# Substitutions in a minibinder against an NlpC/P60 domain-containing protein

Target sequence: MENQYGICRVAVAPLRADASDKAEIVSQLLFGDHVEIIQKEERWWLIQNGYDGYEGWMDFRQLAPISQDQFAEMHDCKLLAPLSFNNVLSAADGSAYHLSPASNIPFLKDGYCYAGEEKFKLNFEVYDNRAINFKDQVTGTAKFFRNIPYLWGGRHLFGLDCSGFTQTVFKMLGIKLNRDASQQAEQGELVGFLAECRAGDLAFFDNEEGRITHVGIMLSPNEIIHSSAKVKIDPIDDQGIFNKELGKYSHKLRIIKRFVD

Starting binder sequence: GISRKEIDEAHREYARAYNRYGGEDERFDRAFREYRSAYLEYSEMLIRHGLDSRREREAFREVQEAYEEVSDAYDELMEKRERRR

Here is the predicted structure of the unmutated complex.
Amino acid sequence: MENQYGICRVAVAPLRADASDKAEIVSQLLFGDHVEIIQKEERWWLIQNGYDGYEGWMDFRQLAPISQDQFAEMHDCKLLAPLSFNNVLSAADGSAYHLSPASNIPFLKDGYCYAGEEKFKLNFEVYDNRAINFKDQVTGTAKFFRNIPYLWGGRHLFGLDCSGFTQTVFKMLGIKLNRDASQQAEQGELVGFLAECRAGDLAFFDNEEGRITHVGIMLSPNEIIHSSAKVKIDPIDDQGIFNKELGKYSHKLRIIKRFVD
Amino acid sequence: GISRKEIDEAHREYARAYNRYGGEDERFDRAFREYRSAYLEYSEMLIRHGLDSRREREAFREVQEAYEEVSDAYDELMEKRERRR
């Protein structure tokens, strides 16, 4: 059978635009991300991320095989690495894996999780994203990532792009966002005015051609937290985001979307 | 007619006026709500279907139509405010 399923067995695995170490990194998998394998070329496998459908080429050695039933079960995984810099798994040989927040904790049983046949001991209390209150938690969850650097394609505590940041925060809050800002802009319900914004609304920014190029999380009608150079809080008005360091507007506001009433 | 860039700029200006002066003039409030509805639909079509698609052009025409009344109502509101000294 050519169609197979895998799970990410390393803390962070690059997804690339092409089957080459020189190709652009377009996204990354985190530990416990489940995938469908679409095409195989020696070292490089084209995969589709089961969480958001995003496709990319990766080194097959960063995946462990899983069954179709295991792949299907992972669609409903609610157990995550918490908001901490100390998410340590112990491998069978005693060595440590350091997980980013929002990494999946697959097939948890008796204090262990499993990436295929590989067994890992948890050294942290697992986070369950079902017992949350979005309104109470969104601001604190977003601010946890403050000052983490921008990284094109990034989804982890040492690098986040704009939509990787929003996707990560929303995953911790039990809401599934697609990977790219333009895809996220198609989700949620329109908010008509900046003044009507609530903490947790997503603001989307476009270029001169009307294509969505950036996204951030509203904290209030006049403040946004977003990954641009780093995760930071900037002023926003009806024109867009004002970059205090450069003394000018950096992003032009197009629409705002709400995901939770 | 009014360009897409001009419409985006107008939306920002009228949204600010509605936020600041809402409740002061029924004509402006009603006109702006209709304009906003058209503008939001246009933004959705632009995002989903792209610039110059059939759906985007149709939605943009609705914005252009709503713009005529909201621009007139805005001018009237600003004149009333200038006289309210």

Every structure and every statement about binding here comes from a prediction, and none from a measurement.

## Charged contacts and the face of helix 2

The first mutant carries D8S and R36M, and is predicted to bind far more weakly than the starting design, our initial baseline. In that design, binder Asp8 on helix 1 forms a salt bridge with target Arg254. Binder Arg36 on helix 2 lies against the target's Gly192 and Phe193 and pairs with its Glu196. Neutral serine and methionine cannot form salt bridges, a plausible cost, but the mutant has no reliable pose to inspect.

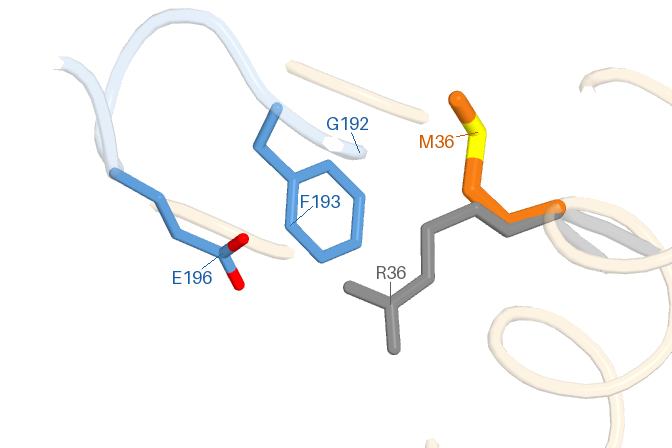
R36M overlaid on the baseline pose near Gly192, Phe193 and Glu196, with the old side chain gray, the new one orange and target residues blue. These views use one predicted model apiece and draw its polar contacts as dashes; some don't hold up in repeat predictions, and the text doesn't count them.

With S43P and R48T, both on helix 2, predicted binding is again much weaker. Binder Ser43 only grazes target Arg254 and Ile255, whereas Arg48 rests on target Glu186, forming a salt bridge and a hydrogen bond to its backbone. The mutant cannot be placed with confidence. Proline tends to disrupt helices and threonine lacks arginine's reach and charge, so either could be responsible.

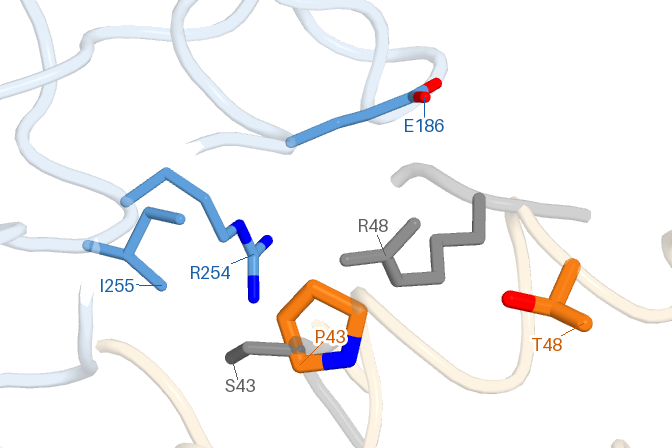
R48T and S43P overlaid on the baseline pose beside target Glu186, Arg254 and Ile255.

Combining L40I and E44D gives a mutant expected to bind more weakly. Binder Leu40 touches target Leu190 and Gly192, but isoleucine, which branches nearer the backbone, keeps only Leu190. The shorter Asp44 preserves Glu44's salt bridge to target Lys257 and gains contact with Leu190 and Ile255. Despite some other gains, binder Arg36 loses its salt bridge, Arg12 leaves target Asp238 and Leu46 leaves target Gly210. Even conservative substitutions can apparently disturb the fit some distance away.

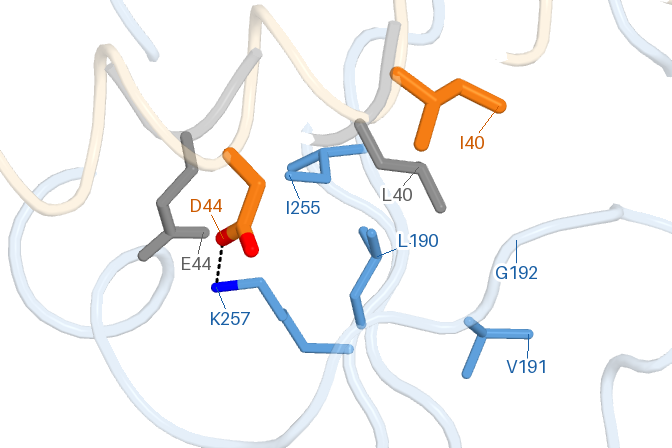
L40I and E44D with target Leu190, Gly192, Ile255 and Lys257.

Next come R12Y and R36M, which sharply weaken predicted binding. Binder Arg12, on helix 1, sits against the target loop bearing Asp238 and Gln239. No dependable pose emerges. R36M is shared with the first mutant, which casts suspicion on it, although tyrosine also removes a positive charge beside an acidic target residue.

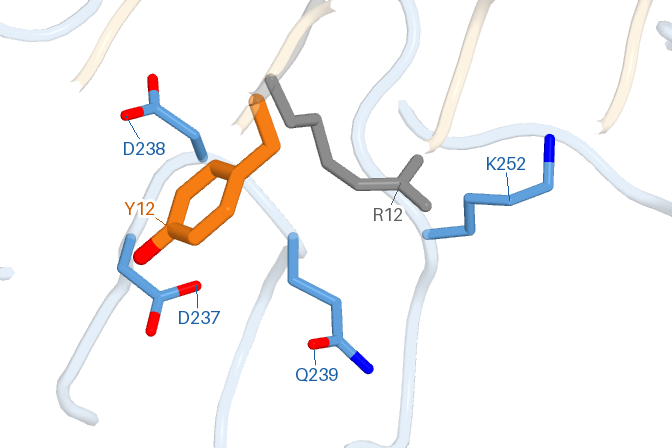
R12Y overlaid on the baseline pose near target Asp238, Gln239 and Lys252.

## Around target Asp238, Arg254 and Phe193

The mutant with R16T and E82G is predicted to bind more tightly and becomes the baseline. Binder position 16, on helix 1, only brushes target Asp238 as either arginine or threonine, and position 82, on helix 3, makes no lasting contact with the target. The contacts do not explain the gain. Both substitutions are carried forward.

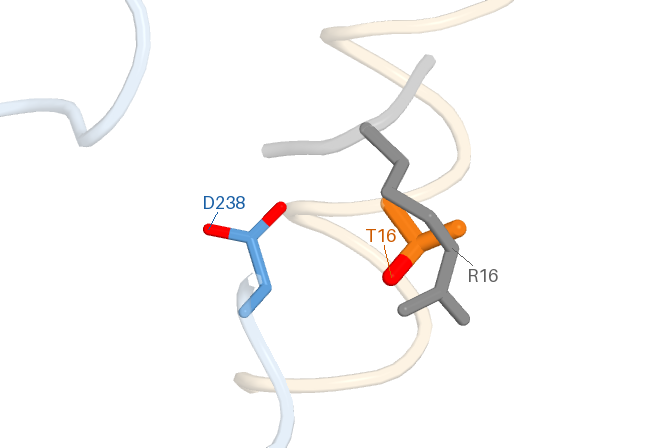
R16T beside target Asp238.

Adding Y39W and M45Q on helix 2 makes modelled binding much weaker. Binder Tyr39 hydrogen-bonds to target Arg254, while Met45 has no steady partner on the target. Tryptophan removes the tyrosine hydroxyl, and glutamine might alter the binder's own packing. Without a trustworthy pose, these possibilities cannot be separated.

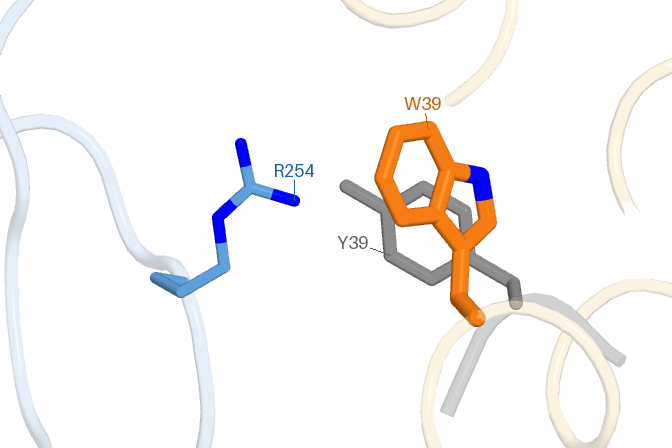
Y39W overlaid on the baseline pose next to target Arg254.

R36L together with I47Y is also predicted to bind far more weakly. In this baseline, binder Arg36 only skims target Gly192, Phe193 and Glu196, but Ile47 nestles against target Ala185, Ile212 and Ile255. The mutant's placement is uncertain. That nonpolar patch suits an aliphatic side chain and may have no room for a tyrosine ring, though losing Arg36 could also contribute.

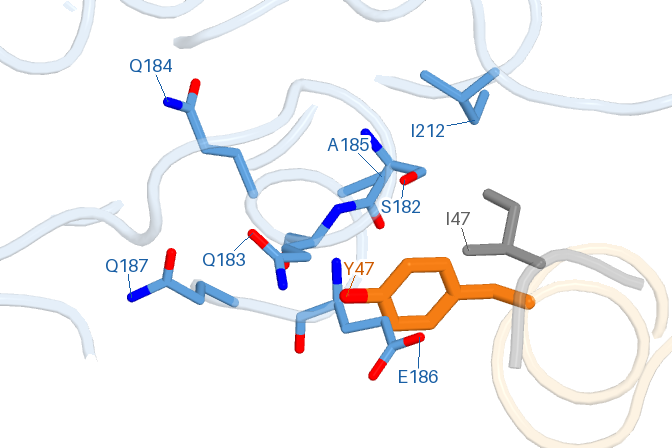
I47Y overlaid on the baseline pose near target Ala185, Glu186 and Ile212.

For R36Y with E44D, the prediction is much weaker binding. Binder Tyr36 meets target Phe193, and Asp44 again holds Lys257 while touching Leu190 and Ile255. However, the binder shifts: its Tyr18 leaves Phe193, its Tyr39 loses the hydrogen bond to Arg254, and its Leu46 leaves Gly210. The local gains seem to come at the expense of the wider fit.

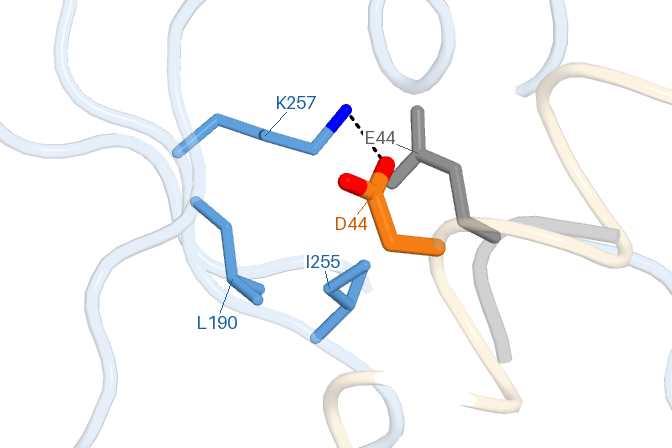
E44D among target Leu190, Ile255 and Lys257.

## Near target Gln239, Glu186 and Lys257

R12K and R48K conserve charge, and the resulting mutant is expected to bind far more weakly. Binder Lys12 touches target Gln239 and Lys252 but gives up Asp238. Lys48 hardly reaches target Glu186, losing both the salt bridge and the backbone hydrogen bond. The pose moves, bringing binder Thr16 to Gln239 and Ser43 to Arg254 while separating Leu40 from Leu190. Positive charge alone appears insufficient, perhaps because lysine lacks arginine's flat guanidinium group and its several hydrogen-bond donors.

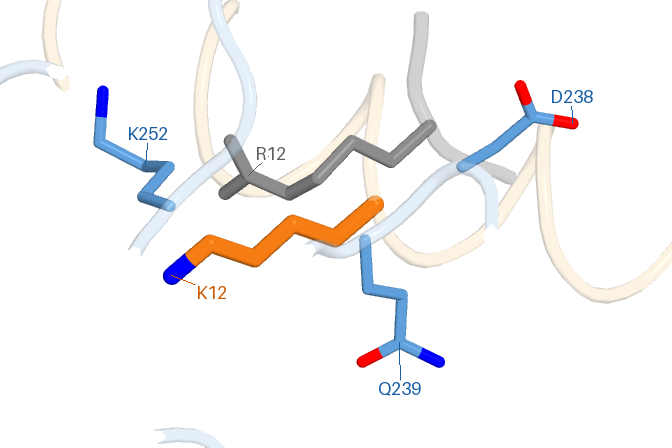
R12K near target Asp238, Gln239 and Lys252.

A15T with I47V leaves predicted binding about the same, so neither is kept. Binder Ala15, on helix 1, rests against target Asp238 in this baseline, and threonine makes only glancing contact there. Val47 retains Ala185, Ile212 and Ile255, suggesting that this target patch accepts a slightly smaller aliphatic group. Binder Asp8 also gains a salt bridge to target Lys252, with no evident net benefit.

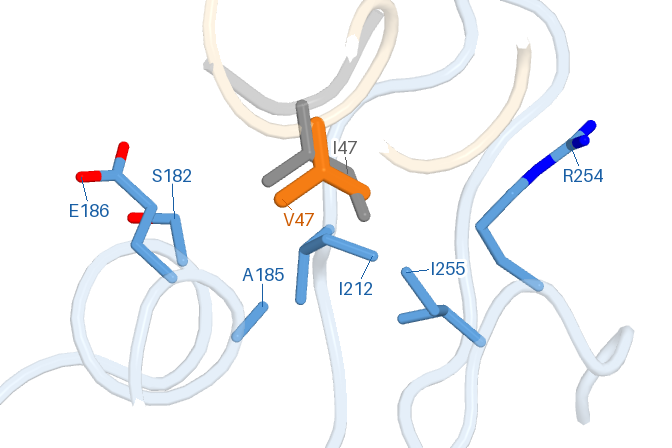
I47V with target Ala185, Ile212 and Ile255.

When R12F is paired with R48N, computed binding weakens greatly. Binder Phe12 still lies against target Asp238 and Gln239, but the short, neutral Asn48 scarcely touches Glu186. The salt bridge between binder Asp8 and target Lys252 reappears without making up the difference. As in the lysine mutant, the lost hold on Glu186 is a likely cause, although position 12 changes in both.

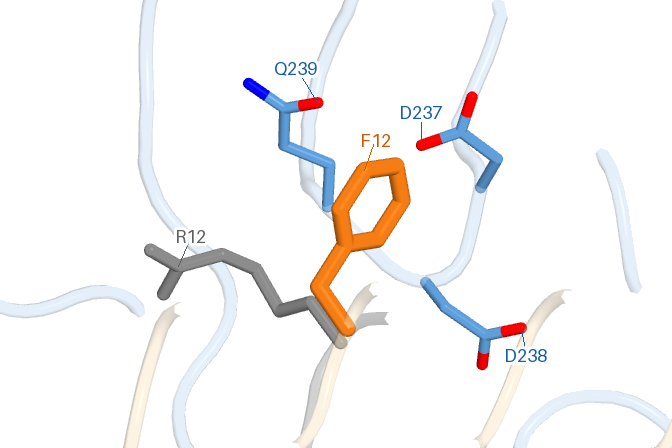
R12F beside target Asp237, Asp238 and Gln239.

A mutant bearing A15E and E44D is predicted to bind much more weakly. Binder Glu15 puts a negative charge against target Asp238, where repulsion is likely. Asp44 keeps the Lys257 salt bridge and touches Ile255, and binder Ile47 gains target Glu186, but Tyr39 loses its hydrogen bond and Leu46 loses Gly210. That last loss accompanies every E44D mutant, hinting that the shorter acid changes how helix 2 sits.

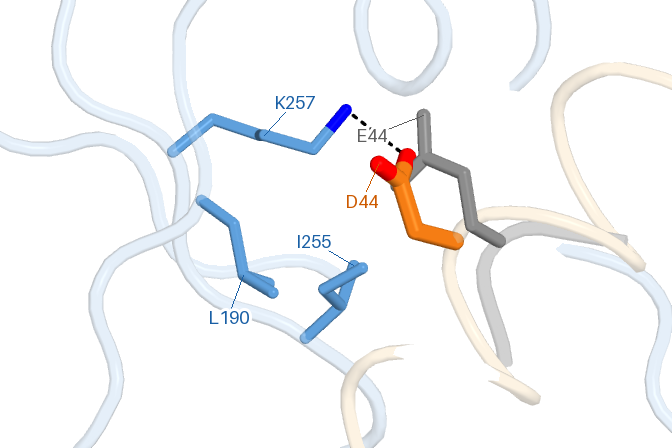
E44D with target Leu190, Ile255 and Lys257.

E44R plus I47F produces a large drop in predicted affinity. No convincing pose is found, but the baseline suggests why. Binder Arg44 would replace the acid paired with target Lys257 with a like charge, and Phe47 would push a bulky ring into the patch that accommodates isoleucine or valine.

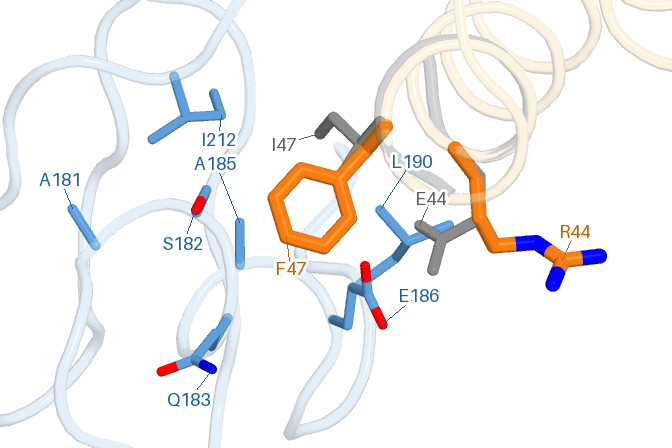
I47F and E44R overlaid on the baseline pose near target Ala185, Glu186, Leu190 and Ile212.

## Binder position 39 and target Arg254

With Y35F and Y39W, the binder is predicted to bind more tightly, and both substitutions enter the baseline. Binder position 35, on helix 2, has no persistent target contact before or after. Trp39 trades tyrosine's hydrogen bond for packing against target Arg254, and a broad indole ring is well suited to lie along an arginine. Binder Ser43 now also presses against Arg254, and Arg36 hydrogen-bonds to the backbone of target Gly192, although Asp8 approaches the like charge of target Asp206. Y39W fared very differently alongside M45Q, so either glutamine was the problem there or tryptophan depends on Phe35.

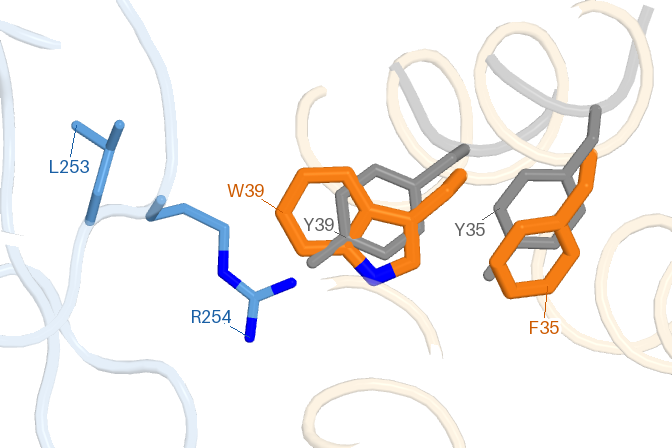
Y39W and Y35F near target Leu253 and Arg254.

The substitutions W39Y and R81Y yield a mutant predicted to bind more weakly, and the baseline stands. Binder Tyr39 recovers its hydrogen bond to target Arg254 in place of tryptophan's packing. Position 81, on helix 3, stays out of steady contact. This supports a preference for tryptophan when Phe35 is present, though an indirect effect of R81Y remains possible.

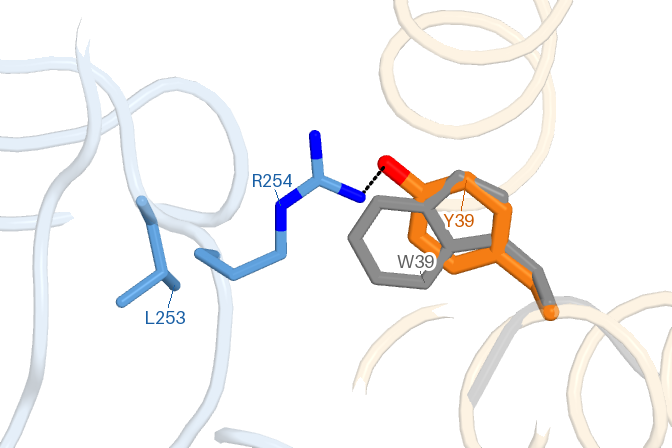
W39Y beside target Leu253 and Arg254.

## The whole interface and what the target wants

The best design carries R16T, Y35F, Y39W and E82G, and is predicted to bind far more tightly than the start, with a confidently modelled interface.

Final binder sequence: GISRKEIDEAHREYATAYNRYGGEDERFDRAFREFRSAWLEYSEMLIRHGLDSRREREAFREVQEAYEEVSDAYDELMEKRGRRR

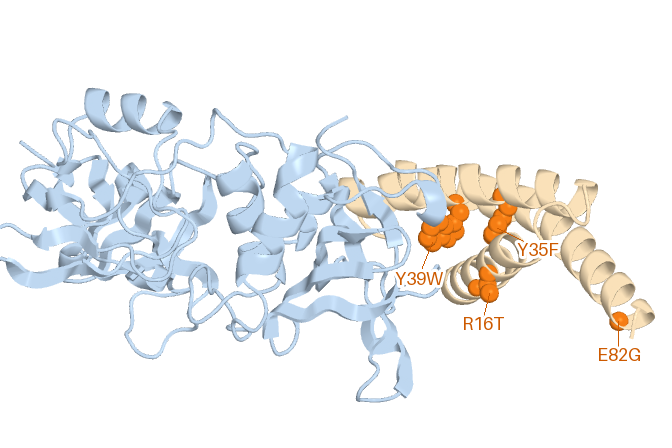
The final complex, with the target pale blue, the binder pale orange and the side chains that differ from the start as orange spheres.

The predictions favor a binder that leads with helix 2. Its Trp39 and Ser43 meet target Arg254 through packing and a serine hydrogen bond. Leu40 covers target Leu190 and Gly192, Leu46 rests on Gly210, and a compact aliphatic residue at position 47, isoleucine or valine, fits against Ala185, Ile212 and Ile255. Long polar side chains flank these contacts: Arg36 at the target's Gly192 backbone and Phe193, Glu44 opposite Lys257, and Arg48 at Glu186.

Helix 1 adds Asp8 to pair with target Arg254, Arg12 against Gln239 and Lys252, a small residue at position 15 beside Asp238, and Tyr18 on Phe193.

Because substitutions came in pairs, the individual cautions are inferences. The predictions disfavor replacing binder Arg12, Arg36 or Arg48, shortening Glu44 or reversing its charge, and placing an aromatic ring at position 47, a proline at 43 or an acid at 15.